# Substitutions in a minibinder against Abi-like protein

Target, Abi-like protein: MDACHNDTVKALELYRWNLQLASAFQEVLSITEIVMRNAIDGALRTWNAHPDQQRRVIPHASQPPRANVLPPGPADWILGAASPLNSLMRSPRDTALRQAREARSRRPASHPRKAAPITHDDLLAQFTFGVFTKLLPTTDTTHRNYANRKLLWEQAVHHAFPHYTDDLDGEILADRVGRLHSLRNRVSHMEPLLSVNAVARHTDALKDVHPELTR

Starting binder: MDDERIEEFERFVKKYGSKLSKDELSREIRKLFTPKEVAKGIIFMVSNDADDKDVEKFIKILTI

Co-folded model of the target and the binder:
């Protein structure tokens, strides 16, 4: 048997295993993200709908109506957030609106909601892992959102994580979620890293051309 | 279920992680666990581990 052929087959098997691993990470992390998103949304919907919070929603008779967007009800915190959630949601809300409008424009003719306006759920679906990490507490007391994220945890977000009863400040959960967010970002780069590693095993010159590709 | 396999993965890595070379550990993990079991195991350990350097170490070990 050709020794060169055997080494090539083993390299391809390792490459395939690494692709399968990356796919498995993405699947599990996506489920984790969906579960976390739904839990936080539930806690924030309940909190935002409470009369105490509704008195702190900025009424927007002075804001123009948003075309093809359903006006928010009391529980629809993305567009109708009470303080301090409103401050935290300024940038993610604008991004989600753009993405939801783009997704709506791409709805196929068979879509059951082809002509329907953008709802809270349509906006929620646009949020990524990073948005939710920024709603959780931070240990950096100099962060401009330190106080607002701490207050939101105390009033609302801790309800999304009932098994974290000993995590009074939410710092343990926030640290764990931050590590999972970092892992998700690393996994999104695994395909390029796997390809570079496979090529590096078969060429001596790769590290001289693009050092960053050999990592 | 998957919880038992995740615990087996954690036990294996803790027992052999300092005893095997990076290549040996990677080969033994690939023999004993499916990609999905490894992904779940690493996610579990990462979510319970405070050291970001361990996350980078696991990814590097599994991508060689």
């Amino acid at each position: 048997m050709d020794a060169c052929h055997n080494d090539t087959v083993k390299a391809l098997e390792l490459y395939r295993w690494n692709l399968q691993l990356a796919s498995a990470f993405q699947e599990v992390l996506s489920i984790t993200e969906i579960v976390m998103r739904n839990a936080i949304d539930g806690a924030l919907r309940t909190w935002n709908a409470h009369p105490d919070q509704q008195r702190r929603v900025i009424p927007h008779a002075s804001q123009p109506p948003r075309a093809n967007v359903l006006p928010p009800g009391p529980a629809d915190w993305i567009l109708g957030a009470a303080s301090p959630l409103n401050s935290l949601m300024r940038s993610p809300r604008d991004t989600a609106l753009r993405q939801a409008r783009e997704a709506r424009s791409r709805r196929p003719a068979s879509h059951p909601r082809k002509a329907a306006p953008i709802t809270h759920d349509d906006l929620l679906a646009q949020f990524t892992f990073g948005v939710f990490t920024k709603l959780l507490p931070t240990t950096d007391t100099t962060h401009r959102n330190y106080a607002n994220r701490k207050l939101l945890w105390e009033q609302a977000v801790h309800h999304a994580f009932p098994h974290y009863t000993d995590d009074l400040d939410g710092e343990i959960l926030a640290d764990r979620v931050g590590r999972l967010h970092s892992l998700r970002n690393r996994v999104s780069h695994m395909e390029p890293l796997l390809s570079v590693n496979a090529v590096a095993r078969h060429t001596d010159a790769l590290k001289d051309v693009h050092p960053e590709l050999t990592r | 279920m998957d919880d038992e396999r995740i615990e087996e993965f954690e036990r294996f890595v803790k027992k052999y992680g300092s005893k095997l070379s990076k290549d040996e550990l990677s080969r033994e993990i690939r023999k004993l666990f499916t990609p999905k079991e490894v992904a779940k195991g690493i996610i579990f350990m990462v979510s319970n581990d405070a050291d970001d350097k361990d996350v980078e170490k696991f990814i590097k070990i599994l991508t060689i």

However plausible they look, all structures and binding effects here are computed predictions, not measurements.

## Trial 1

If binder arginine 30 goes to tyrosine and aspartate 49 to glutamate, the predicted verdict is severe impairment. Arg30 rests against target Leu14 and Trp17, while Asp49 only grazes target Arg179. The variant cannot be placed reliably, so neither substitution can be singled out.

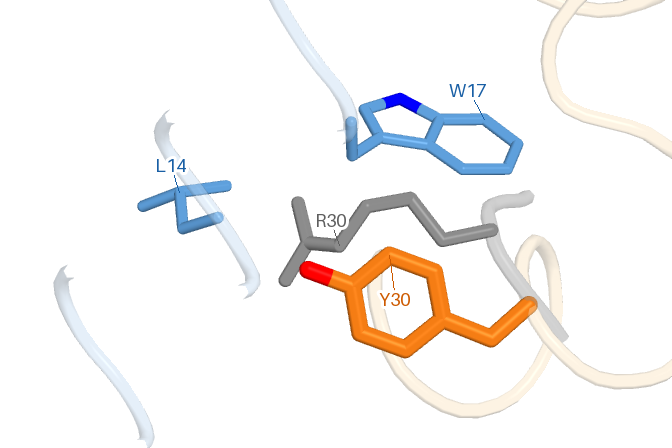
Arginine 30 to tyrosine, overlaid on the earlier pose near target Leu14 and Trp17, with the old side chain gray, the new orange and target residues blue. The close-ups each come from a single predicted structure, whose polar contacts are dashed; the discussion ignores those that don't recur across predictions.

## Trial 2

After changing arginine 30 to lysine and serine 47 to methionine, the binder shows roughly the same predicted affinity as the working design. Lys30 keeps the positive charge and the contact with target Trp17, but loses Leu14. Met47 preserves serine's contacts with target Arg176 and Leu180 and adds a backbone hydrogen bond to Tyr164. Neither substitution is kept.

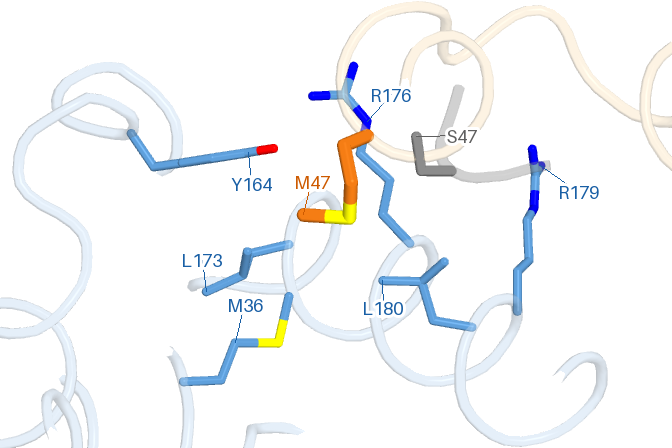
Serine 47 to methionine, near target Tyr164, Arg176 and Leu180.

## Trial 3

For the variant taking proline 35 and valine 38 both to tryptophan, computed affinity falls steeply. Both original residues lie against target Trp17 and Leu21, and Pro35 also meets target Gln20. No dependable binding mode emerges, perhaps because two large rings cannot fit there.

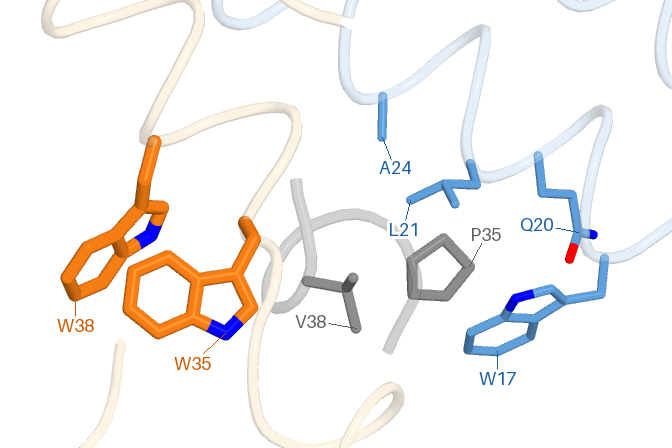
Proline 35 and valine 38 to tryptophan, overlaid on the earlier pose near target Trp17, Gln20 and Leu21.

## Trial 4

With isoleucine 43 to leucine, the binder's modelled hold loosens greatly. Ile43 nestles against target Phe25, Val28 and Leu29. Leucine retains only Leu29 and meets target Leu180 and Leu183 as the binder shifts. The two side chains are equal in size, so shape probably matters: isoleucine branches at the beta carbon, next to the backbone.

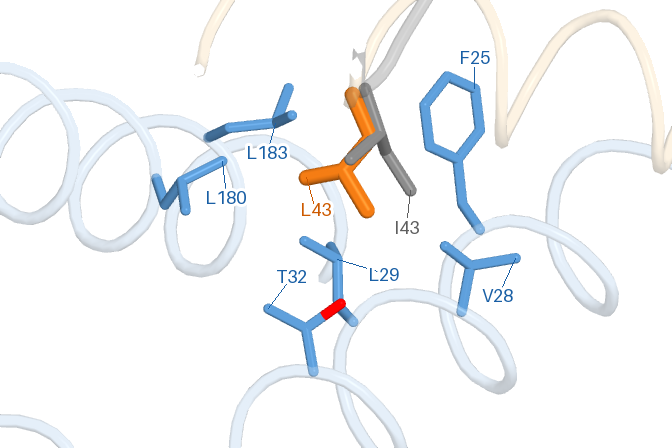
Isoleucine 43 to leucine, near target Phe25, Val28, Leu29, Leu180 and Leu183.

## Trial 5

The asparagine 48 to glutamine mutant is expected to bind far less avidly than the working design. The hydrogen bond to target Arg176 becomes one involving backbone, and binder Ile59 loses contact with target Arg186. The longer side chain may place its amide less well.

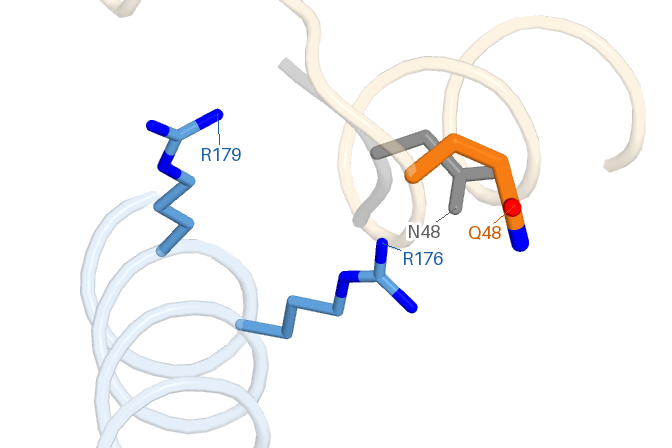
Asparagine 48 to glutamine, near target Arg176 and Arg179.

## Trial 6

If arginine 30 goes to asparagine, alanine 50 to tyrosine and leucine 62 to alanine, the prediction is impaired binding. Asn30 keeps target Trp17 but loses Leu14. Tyr50 finds no lasting partner where alanine brushed target Arg179. Ala62 still meets target Leu21, though with less hydrophobic surface to offer. Any of the three could contribute.

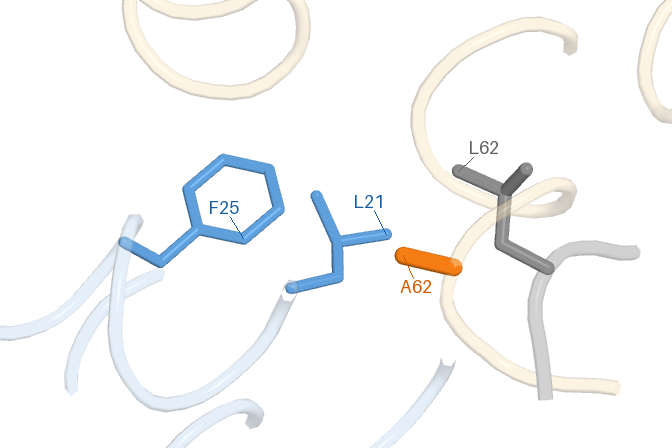
Leucine 62 to alanine, near target Leu21 and Phe25.

## Trial 7

The alanine 39 to tryptophan variant's predicted affinity drops sharply. Ala39, in binder helix 3, tucks its methyl group against target Ala24 and Phe25. The variant has no trustworthy placement, suggesting that the helices sit too close here to admit a bulky ring.

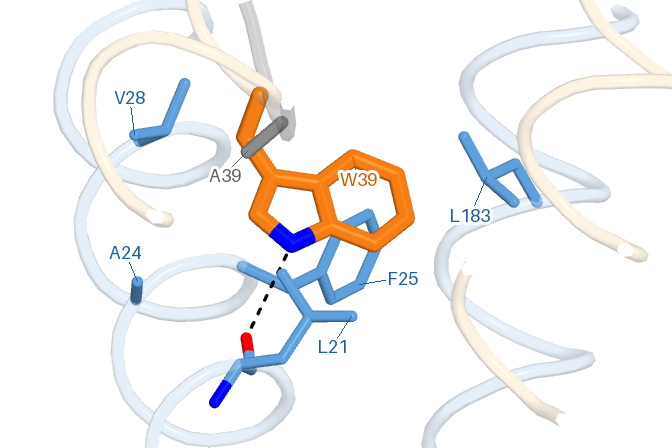
Alanine 39 to tryptophan, near target Ala24 and Phe25.

## Trial 8

With arginine 30 to glutamine, the computed grip on the target becomes much weaker. Gln30 stays on target Trp17 and loses Leu14. Lysine shows the same contacts in trial 2 without an overall penalty, so the missing positive charge, which can interact favorably with an aromatic ring, is a likelier cause.

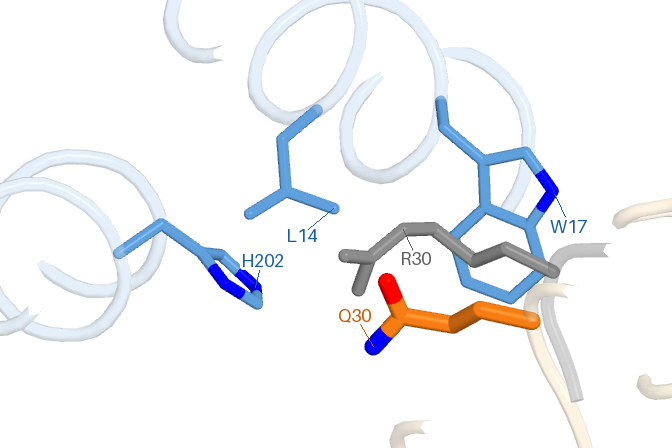
Arginine 30 to glutamine, near target Leu14, Trp17 and His202.

## Trial 9

The isoleucine 59 to proline mutant is predicted to bind about as well as the working design. Position 59 gives up target Leu183 and Arg186, the binder shifts, and its Lys36 gains contact with target Ala24. Proline usually disturbs helices, and these contacts do not clearly explain the tolerance. The substitution is not kept.

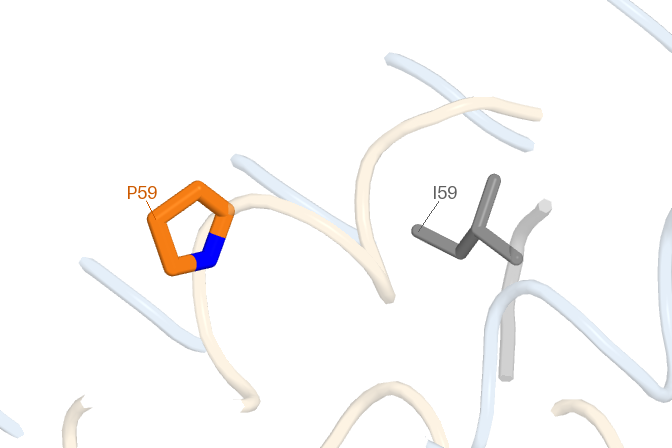
Isoleucine 59 to proline, with the old binder overlaid on the new pose.

## Trial 10

If valine 38 goes to phenylalanine and isoleucine 64 to glutamine, binding is predicted to suffer. Phe38 touches target Trp17 and Leu21 as valine does, while Gln64 loses isoleucine's faint contacts with target Asn18 and Arg201. Binder Ile29 and Lys36 gain contacts with target Trp17 and Ala24, respectively. Crowding at position 38 is possible, but the contacts leave the cause open.

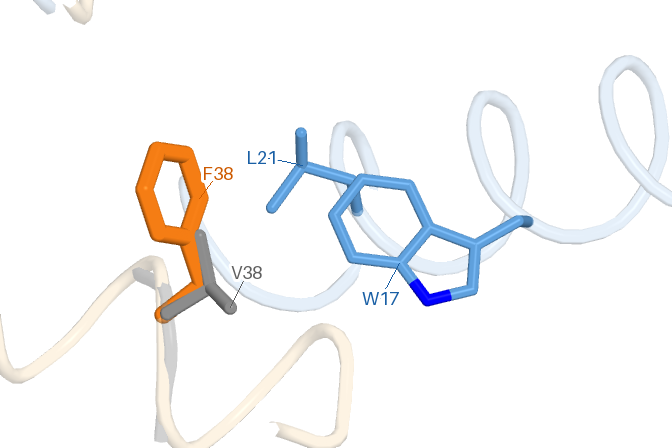
Valine 38 to phenylalanine, near target Trp17 and Leu21.

## Trial 11

After changing isoleucine 59 to leucine and threonine 63 to serine, the binder is about level with the working design in computed affinity. Leu59 preserves the packing against target Leu183 and Arg186, and position 63 remains peripheral. Binder Ile64 picks up target Phe25, Arg186 and Met190 without evident benefit. The starting sequence remains the working design.

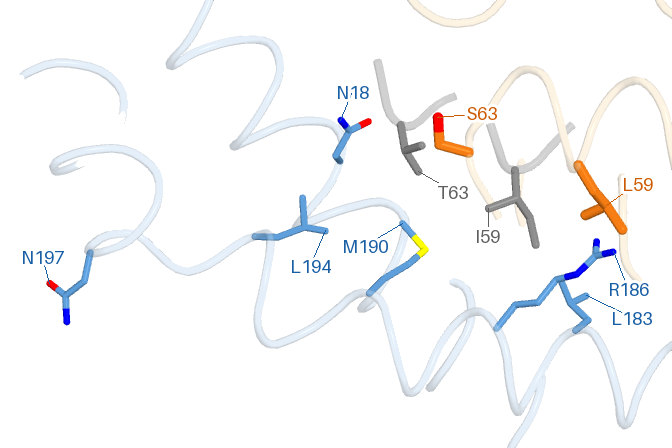
Isoleucine 59 to leucine and threonine 63 to serine, near target Leu183, Arg186 and Met190.

## Trial 12

For the variant taking isoleucine 42 to valine, isoleucine 43 to valine and isoleucine 59 to leucine, predicted affinity increases. Each position keeps its target partners: Phe25 for 42; Phe25, Val28 and Leu29 for 43; Leu183 and Arg186 for 59. Binder Ile64 also reaches target Leu14. Unlike leucine in trial 4, valine preserves beta branching, and its smaller size may allow a closer fit, though no substitution is isolated. All three enter the working design.

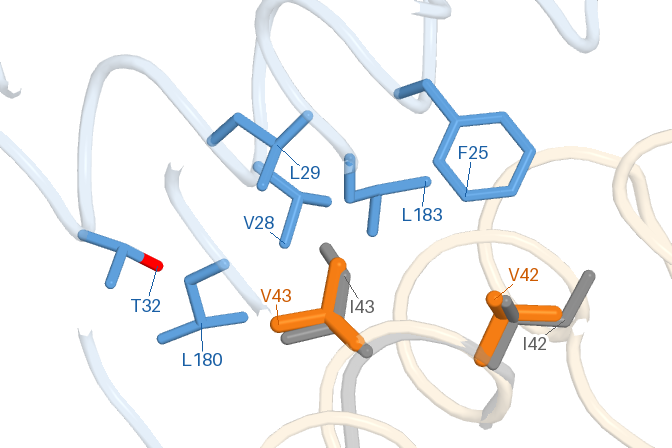
Isoleucines 42 and 43 to valine, near target Phe25, Val28 and Leu29.

## Trial 13

With arginine 30 to lysine and alanine 50 to valine, the modelled hold loosens drastically. In the working design, Arg30 meets target Leu14 and Trp17, and Ala50 now makes a backbone hydrogen bond to target Arg179. The variant's position is uncertain. Since lysine is tolerated in trial 2, valine is the stronger suspect and may distort the loop.

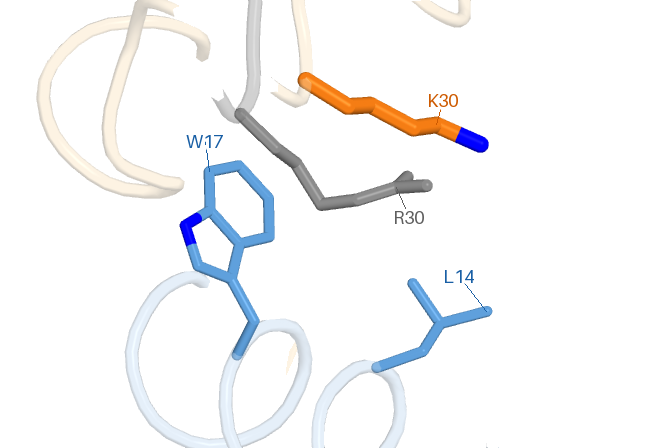
Arginine 30 to lysine, overlaid on the earlier pose near target Leu14 and Trp17.

## Trial 14

The mutant taking arginine 30 to lysine and valine 38 to alanine is expected to bind more avidly than the working design. Lys30 keeps target Trp17 but not Leu14, and Ala38 only skims target Leu21, where valine pressed on both Trp17 and Leu21.

Elsewhere, binder Ser47 and Leu59 gain packing against target Leu180 and Phe25, respectively, and binder Leu62 gains a backbone hydrogen bond to target Trp17. Losses include the salt bridge from binder Asp52 to target Arg179. Less bulk at position 38 may let the binder resettle, though alanine is not tested alone. Both substitutions are carried forward.

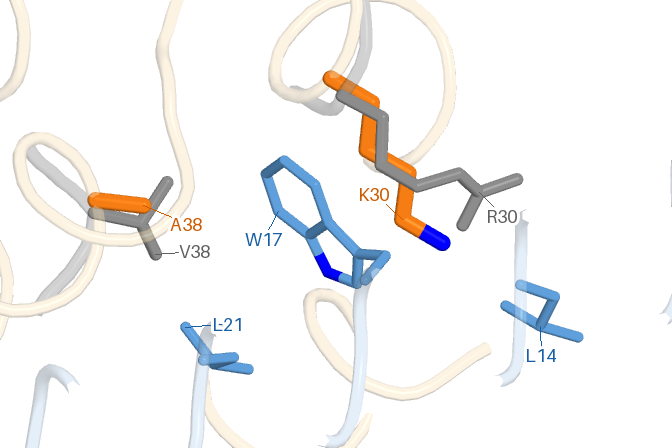
Arginine 30 to lysine and valine 38 to alanine, near target Leu14, Trp17 and Leu21.

## Trial 15

If valine 55 goes to tryptophan and leucine 62 to aspartate, the computed verdict is a large impairment. Val55 sits against target Leu183 and Arg186, whereas tryptophan merely brushes Arg186. Asp62 loses leucine's contacts with target Trp17, Leu21 and Phe25, and binder Leu59 leaves target Leu183. Excess bulk at 55, a charge facing hydrophobic surface at 62, or both could be responsible.

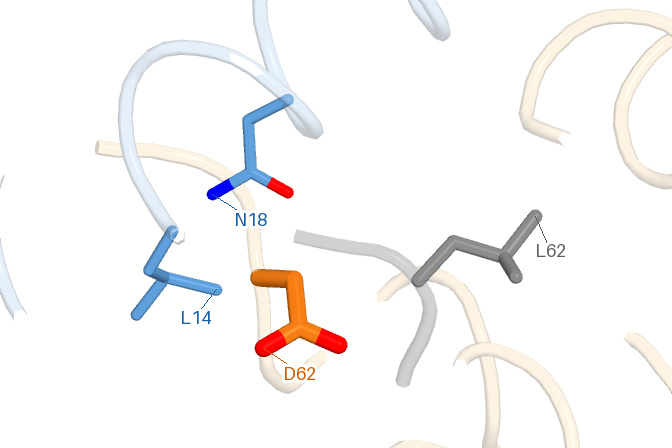
Leucine 62 to aspartate, with the old binder overlaid on the new pose near target Leu14 and Asn18.

## Trial 16

After changing valine 55 to isoleucine, the binder shows a predicted gain in affinity over the working design. Ile55 keeps target Leu183 and Arg186 and adds Ser182. Binder Ser47 gains a backbone hydrogen bond to target Arg179, while binder Leu59 and Leu62 lose target Leu183 and Phe25, respectively. The extra carbon seems to fill available space without crowding. The substitution is kept.

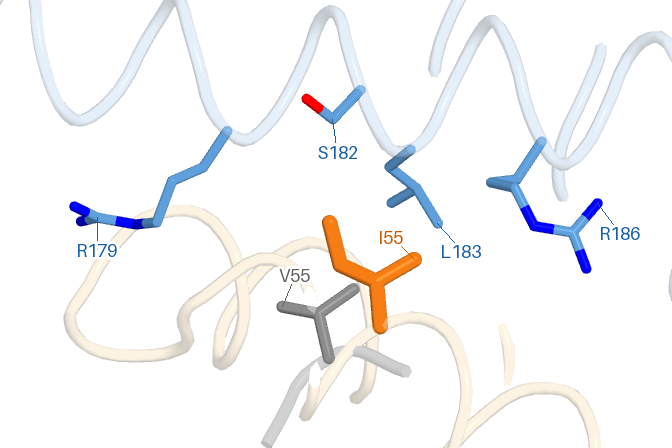
Valine 55 to isoleucine, near target Ser182, Leu183 and Arg186.

## The final design and what the target favors

The best design comes from trial 16 and differs from the start by Lys30, Ala38, Val42, Val43, Ile55 and Leu59. It is predicted to bind far better, and its interface is modelled with confidence.

Final binder: MDDERIEEFERFVKKYGSKLSKDELSREIKKLFTPKEAAKGVVFMVSNDADDKDIEKFLKILTI

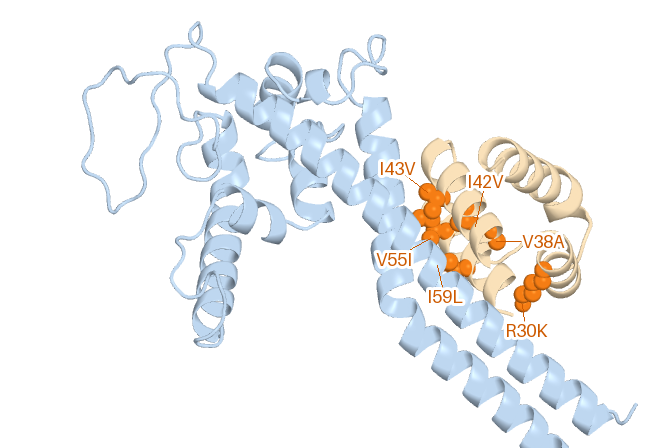
The final complex, with the target pale blue, the binder pale orange and the substituted side chains as orange spheres.

The predictions favor compact hydrophobic side chains where binder helix 3 faces target Trp17, Leu21, Ala24, Phe25, Val28 and Leu29: Pro35, Ala38, Ala39, Val42 and beta-branched Val43. On binder helix 4, they favor medium aliphatic residues, with Ile55 against target Ser182, Leu183 and Arg186, and Leu62 against target Leu21. Position 59 is more permissive.

Around this core, the models prefer a positive side chain at binder position 30, beside target Trp17. The final model also has salt bridges from binder Lys36 and Glu56 to target Glu27 and Arg186, respectively, and backbone hydrogen bonds from binder Val46, Ser47, Asn48 and Ala50 to target Arg179.

The clearest things to avoid in the binder are glutamine at 30 or 48, tryptophan at 39 and leucine at 43. On evidence from combined substitutions only, the predictions also disfavor aromatic bulk at 35, 38 or 55, larger residues at 50, and alanine or aspartate at 62.